User: How does this starting nanobody sit on its target, ferrous iron transport protein A from an Omnitrophica bacterium?

Target: MRFRFRGNPVKNTCDNILPLAKLKVGQKGVVAYLQTANRQRLQKIMAMGILPGKTITLLQKFPSYVFQVGLSQFAVDRELAEAIILQDVDRIN

Starting design: QVQLQESGGGLVQAGGSLRLSCAASGNTFRTNAMGWYRQAPGKEREFVAAITSRGSTNYADSVKGRFTISRDNAKNTVYLQMNSLKPEDTAVYYCASGLNFYWGQGTQVTVSS

Here is the predicted structure of the unmutated complex.
Amino acid sequence: MRFRFRGNPVKNTCDNILPLAKLKVGQKGVVAYLQTANRQRLQKIMAMGILPGKTITLLQKFPSYVFQVGLSQFAVDRELAEAIILQDVDRIN
Amino acid sequence: QVQLQESGGGLVQAGGSLRLSCAASGNTFRTNAMGWYRQAPGKEREFVAAITSRGSTNYADSVKGRFTISRDNAKNTVYLQMNSLKPEDTAVYYCASGLNFYWGQGTQVTVSS
């Protein structure tokens, strides 16, 4: 029987891209792009002040996704959380 | 302020290829992700592909392996290389930036059987 272990965590994936829905609580990332053209979702995202280059921190995944952008916190459903794509997602310090 | 201009659409037979271009104005092109969307008659606009400022790409399942997104930062242009085109790919193709706040006018792609 053969066992494989992944070695040390690697920081060489400089993009480190994930949907907001896939972050762990406490992780943060930089807004990169959206995976939706739905007008209602786009209007919600705009109303939350989400802009390219903004940092988002995930605060809660259950029962809804709660995140912080700037000084504001928002609760959203999974569909919207899947539509917001972040880059530079780092491990928790 | 960002202006986007798509080009390269046209009529092509199934199995053919087209390359779409999207020229972006503005000094933030290099720092922005760029995306392609398409809208067929009577359907909602759908995601096709995206490329980050650092060159990471993502594709809709329906186009993976056939379409390639790329960018040329010197020309402030994003491209969509479309190969093995199918009638189902017929749509108006839109370039988007600024978290889809900025859109081009679109370019028509028609794939005949």

Expert: The structures and binding outcomes here are all computer predictions, not measurements. Numbering runs sequentially along each chain, without an antibody scheme.

The binder's A33 (CDR1), A50 and T52 (CDR2) surround the target's Y33. Also in CDR2, R54 forms salt bridges with target D15 and D88, while S56 and N58 hydrogen-bond to target D15 and Q35, respectively.

In CDR3, L99 lies against target V31, Y33, L34, I50, L51 and P52. N100 bonds to the target's T36 backbone and touches its L42, and F101 rests on its M46. Framework residues Y37, R45 and F47 cover the target's L34 to A37 stretch.

User: Each design is compared with the parent, the best so far. Would one expect A33I to bind less well?

Expert: Yes, much weaker binding is predicted. The binder's alanine sits against target Y33, and with isoleucine no reliable pose emerges. A branched side chain probably needs more room than the ring leaves.

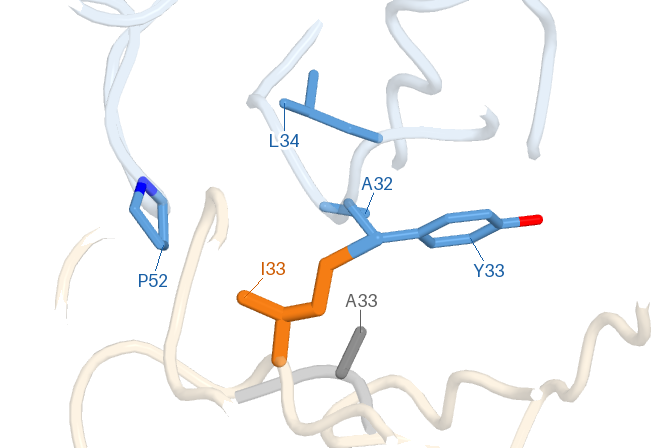
A33I near target Y33 and L34, with the old side chain gray, the new one orange and target residues blue. These views use one predicted model apiece and draw its polar contacts as dashes; the text follows the consensus of the predictions, so the two can differ.

User: Would the binder do better or worse after A50L?

Expert: Far worse, by prediction. This CDR2 alanine also touches target Y33, and the leucine design finds no convincing placement. Leucine suits aromatic neighbors chemically, so size is the likelier problem.

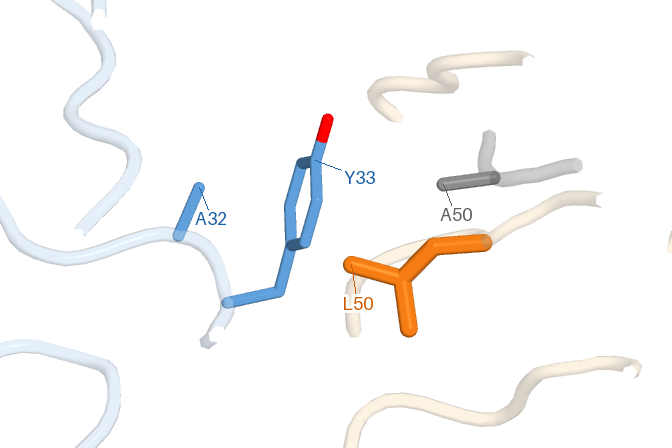
A50L beside target A32 and Y33.

User: How does binding shift, if at all, with A33L and L99W together?

Expert: Predicted binding shifts downward. Both swaps add bulk, one against target Y33 and one on the largely hydrophobic patch beside it. The pose becomes uncertain, and neither swap can be blamed alone.

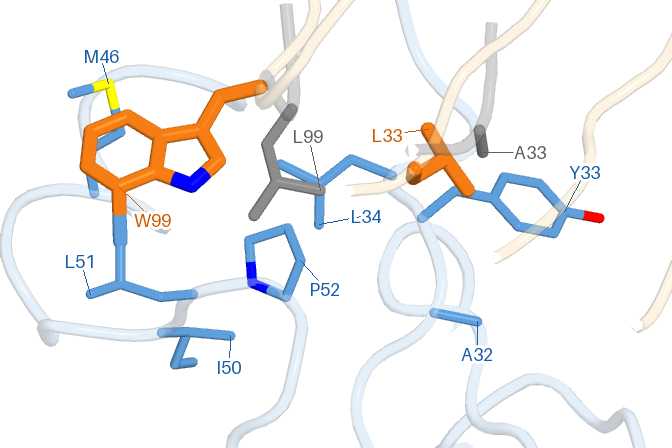
A33L and L99W with target Y33, L34, I50 and P52.

User: If we make R54H and L99R, do we lose affinity?

Expert: Yes, predicted affinity falls steeply, with no dependable pose. Histidine is shorter than arginine and mostly neutral, a poor substitute beside target D15 and D88. Arginine at 99 brings charge to a greasy patch. Either could be responsible.

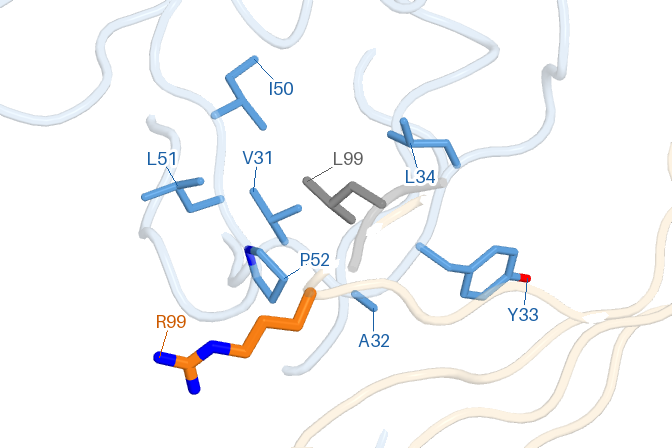
L99R laid onto the parent's pose, near target V31, Y33, L34 and I50.

User: Explain what N58Y does to binding.

Expert: It severely impairs modelled binding. The binder's small amide hydrogen-bonds to target Q35, whereas the tyrosine design has no settled position. The ring may be unable to offer a bond at the same distance.

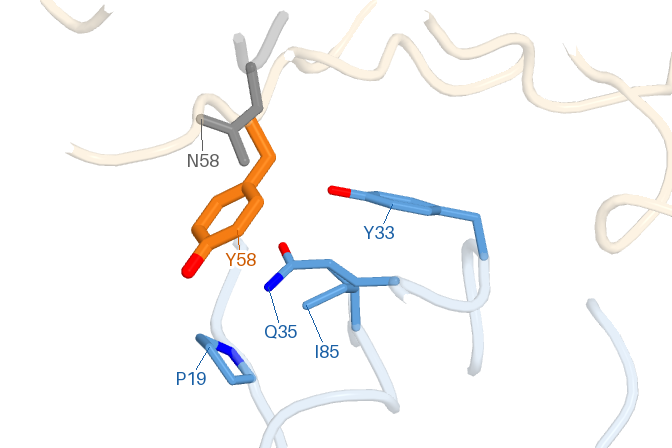
N58Y near target Y33 and Q35.

User: Is the F101Q design predicted to bind less well than the parent?

Expert: No, better binding is predicted, and this design becomes the parent. Glutamine keeps phenylalanine's contact with M46 on the target's helix, and binder F47 now also reaches target Y33. A flexible polar side chain may suit this spot better than a rigid ring.

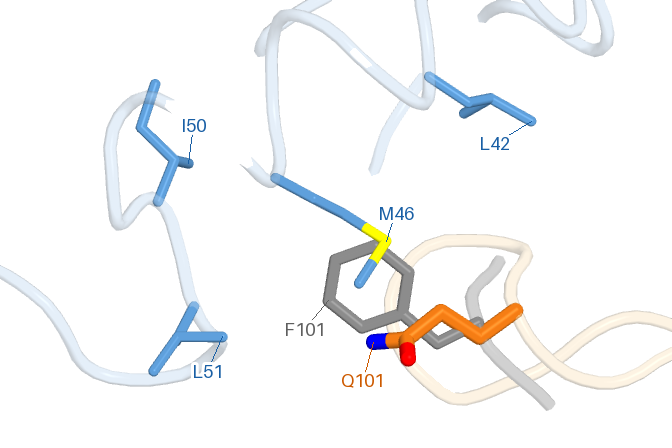
F101Q with target L42, M46 and I50.

User: With F101Q carried forward, is binding better or worse after A33L and S56Y?

Expert: Much worse, the prediction says, and no pose is trustworthy. Leucine may crowd target Y33, while tyrosine replaces the short serine that bonds to target D15. Their effects cannot be separated.

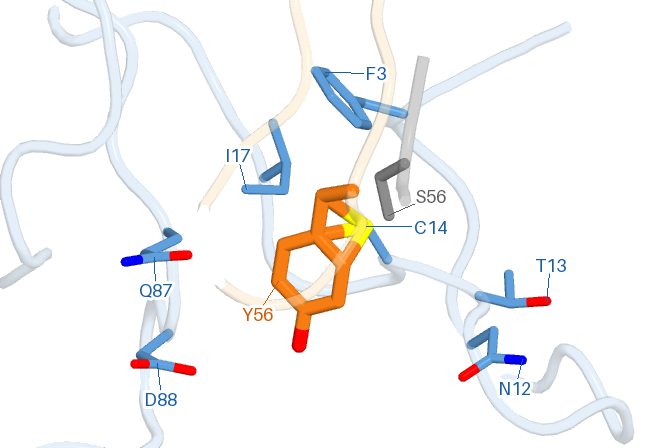
S56Y near target C14, I17, Q87 and D88.

User: Can you tell me how binding shifts with R54Y?

Expert: It shifts far downward in the prediction. Arginine pairs with the target's acidic loop residues D15 and D88. Tyrosine has no positive charge, which plausibly explains why the binder no longer docks convincingly.

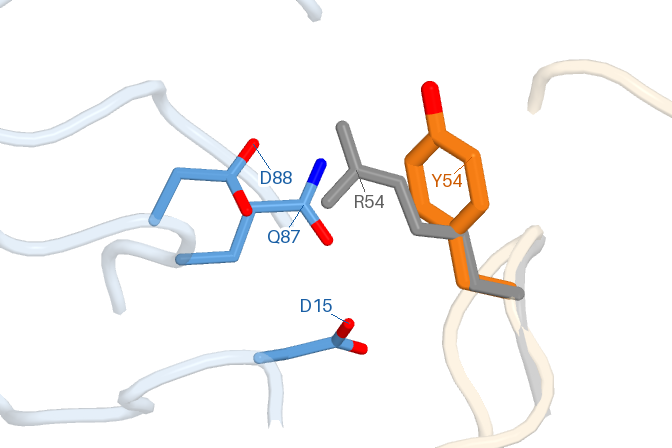
R54Y laid onto the parent's pose, near target D15 and D88.

User: Do T52V and N100M together cost affinity?

Expert: Yes, computed affinity falls. Valine keeps threonine's contact with target Y33 and adds target I17. Methionine touches target L34 as well as L42, but loses asparagine's bond to the T36 backbone. Binder Y37 also loses contact with target A37. The missing bond may outweigh the added packing, though neither swap is isolated.

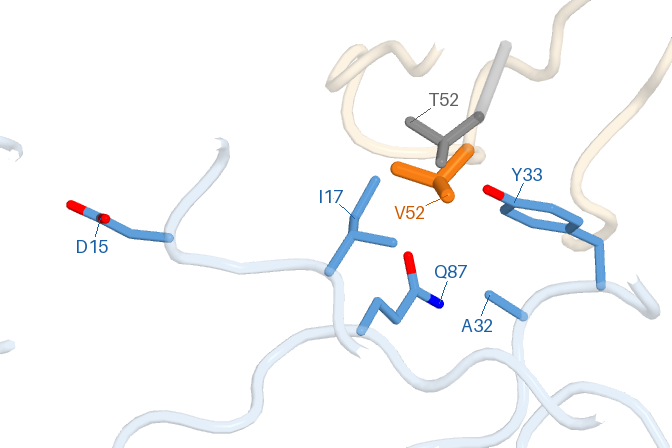
T52V with target I17, A32 and Y33.

User: What does R54N do to binding?

Expert: It greatly weakens predicted binding and leaves the pose unresolved. Asparagine can donate hydrogen bonds, but it is short and neutral. Polarity alone seems unable to replace the salt bridges to target D15 and D88.

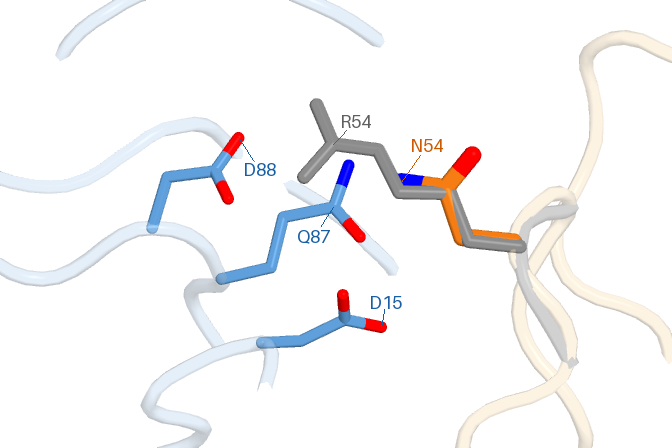
R54N overlaid on the parent's pose, with target D15, Q87 and D88.

User: Would one expect R54S to bind less well than the parent?

Expert: Yes, far weaker binding is predicted, again without a credible pose. Serine is unlikely to crowd anything, which points to lost charge and reach toward the target's two aspartates.

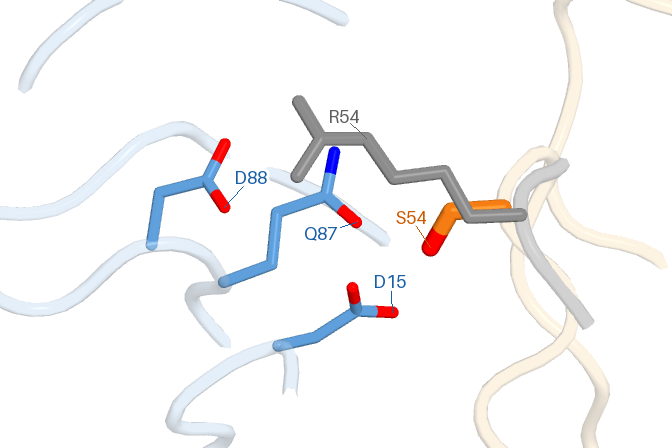
R54S placed on the parent's pose, near target D15 and D88.

User: Is the binder better or worse off with A50T?

Expert: Far worse off, as modelled. Threonine is only modestly larger than the alanine touching target Y33, yet no firm pose results. Taken with leucine, this suggests very little spare room.

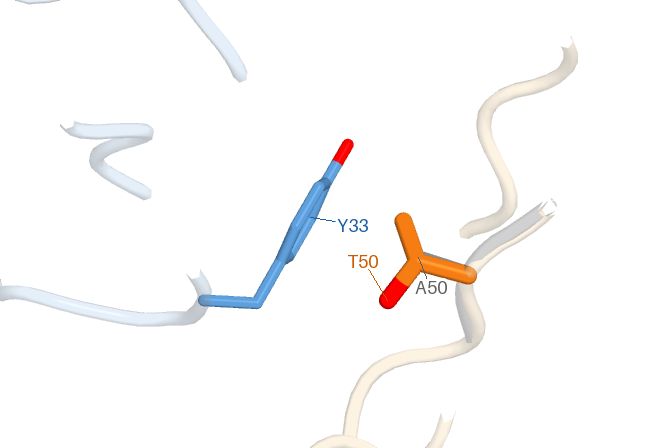
A50T laid onto the parent's pose beside target Y33.

User: Which way, if any, does N58I move binding?

Expert: Sharply downward, by prediction. In this parent, N58 hydrogen-bonds to both Y33 and Q35 of the target. Isoleucine's side chain can make neither bond, a likely reason its placement is uncertain.

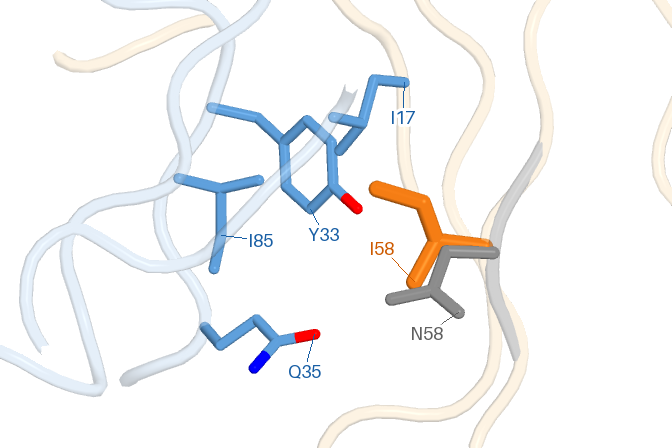
N58I overlaid on the parent's pose, near target Y33 and Q35.

User: If we make N58H and L99P, do we lose affinity?

Expert: Yes, a large loss is predicted, with no reliable pose. Histidine changes the geometry of the bonds available to target Y33 and Q35. Proline constrains CDR3 and lacks leucine's reach across the hydrophobic patch. Either or both may matter.

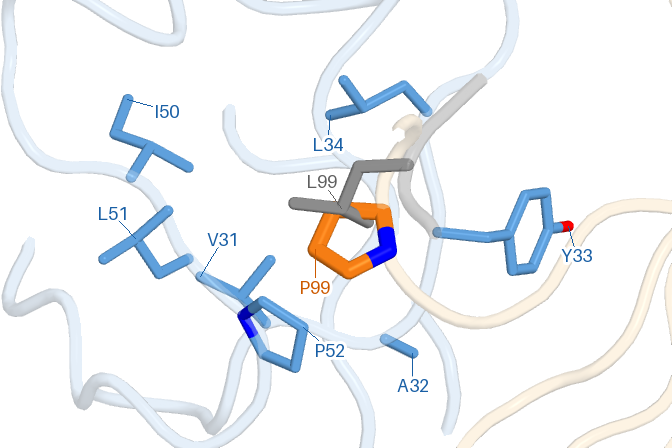
L99P with target V31, Y33, L34 and P52.

User: Explain what T52I and Q101R do to binding.

Expert: They enhance predicted binding, and both pass into the new parent. Isoleucine keeps the contact with target Y33 and extends to D15 and I17. Arginine stays on target M46 and adds a hydrogen bond to the target's I50 backbone. Binder N58 loses its bond to target Q35. Wider packing and the new bond could each help, so the credit belongs to the pair.

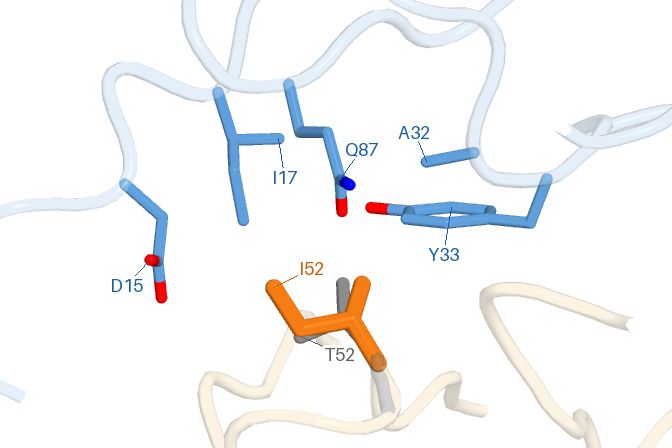
T52I with target D15, I17 and Y33.

User: Is the G98S design expected to bind less well than this parent?

Expert: Yes, much weaker binding is predicted. This CDR3 glycine only grazes target P52; serine makes no consistent target contact, and the binder shifts position. So slight a contact explains little. Perhaps the loop needs glycine's backbone freedom.

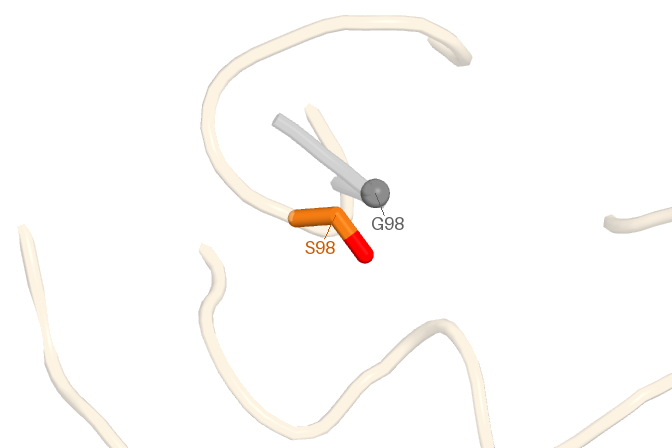
G98S, with the parent binder laid onto the new pose.

User: Is binding better or worse after L99W alone?

Expert: Far worse, according to the prediction. Tryptophan keeps most of leucine's patch but loses target Y33. Elsewhere, binder Y37 loses its bond to the target's L34 backbone, F47 leaves target Y33, and I52 leaves target D15. Binder N58 and N100 gain bonds to target Q35 and the L34 backbone, respectively, apparently without compensating. The large ring seems to unsettle the surrounding fit.

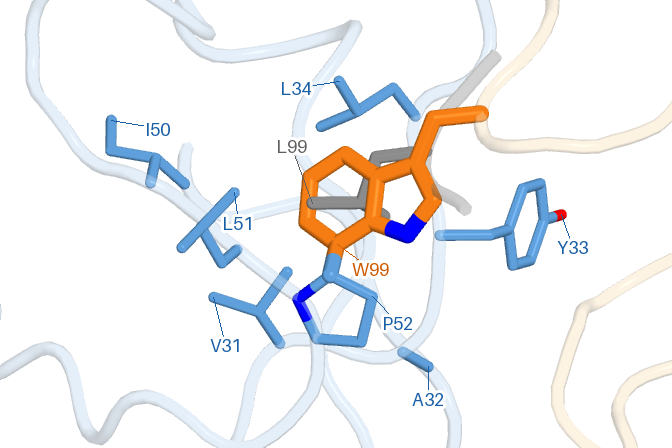
L99W with target V31, Y33, L34, I50, L51 and P52.

User: How does binding shift with R101L?

Expert: Computed binding drops steeply. Leucine still touches target M46 but cannot bond to the I50 backbone. Binder R54 also ends up near the target's like-charged R91, although N58 regains its bond to target Q35. With glutamine outdoing phenylalanine earlier, this suggests position 101 prefers a polar tip.

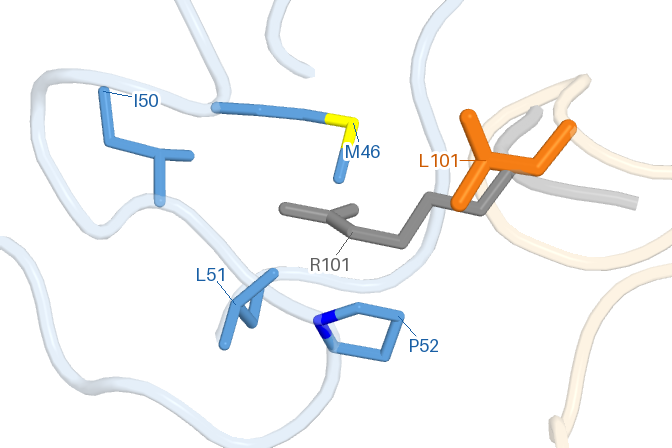
R101L with target M46, I50 and L51.

User: If we make N58A and L99Y, is affinity lost?

Expert: Yes, predicted affinity falls a long way, and the pose is uncertain. Alanine removes the amide that bonds to target Y33, while tyrosine puts a bulky ring and hydroxyl on the hydrophobic patch. Their shares of the loss are unknown.

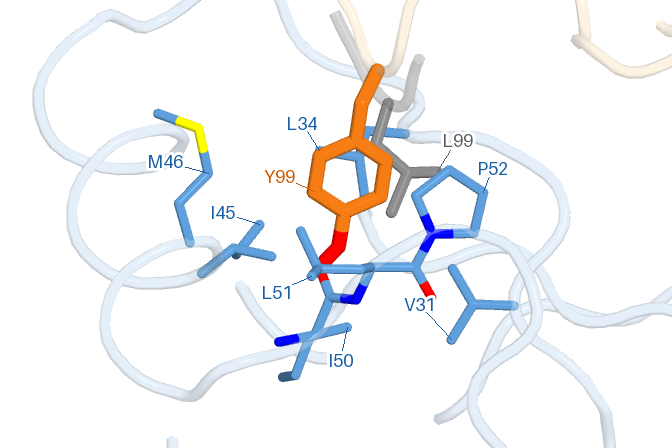
L99Y near target V31, L34, M46 and I50.

User: Which design is best overall?

Expert: The one carrying T52I and F101R, the latter reached through glutamine. It is predicted to bind far better than the starting design, with moderate confidence in the modelled interface.

Final design: QVQLQESGGGLVQAGGSLRLSCAASGNTFRTNAMGWYRQAPGKEREFVAAIISRGSTNYADSVKGRFTISRDNAKNTVYLQMNSLKPEDTAVYYCASGLNRYWGQGTQVTVSS

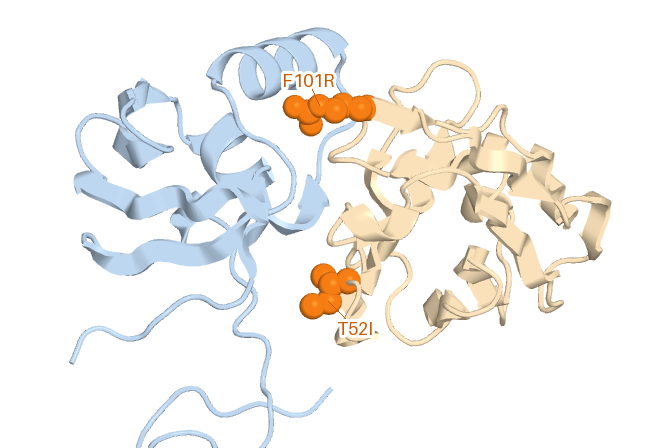
The final complex, with the target pale blue, the binder pale orange and side chains that differ from the start as orange spheres.

User: What does this target want from a binder?

Expert: The predictions favor a close fit around the target's Y33, with alanines at binder positions 33 and 50 and a hydrogen-bonding asparagine at 58. Isoleucine at 52 extends that surface to target I17, though its benefit appears only in a paired swap.

The target's D15 and D88 call for a long, positive side chain, supplied by binder R54, with S56 bonding alongside. Its hydrophobic patch is best served by leucine at 99, next to glycine at 98. At 101, the predictions favor a long side chain with a polar tip that can lie on target M46 and bond to the I50 backbone. Binder Y37 and N100 supply further backbone bonds, though neither is tested alone.

The predictions argue against enlarging binder positions 33, 50 or 98, removing the charge at 54, replacing the amide at 58, putting a large ring at 99, or leaving 101 purely hydrophobic.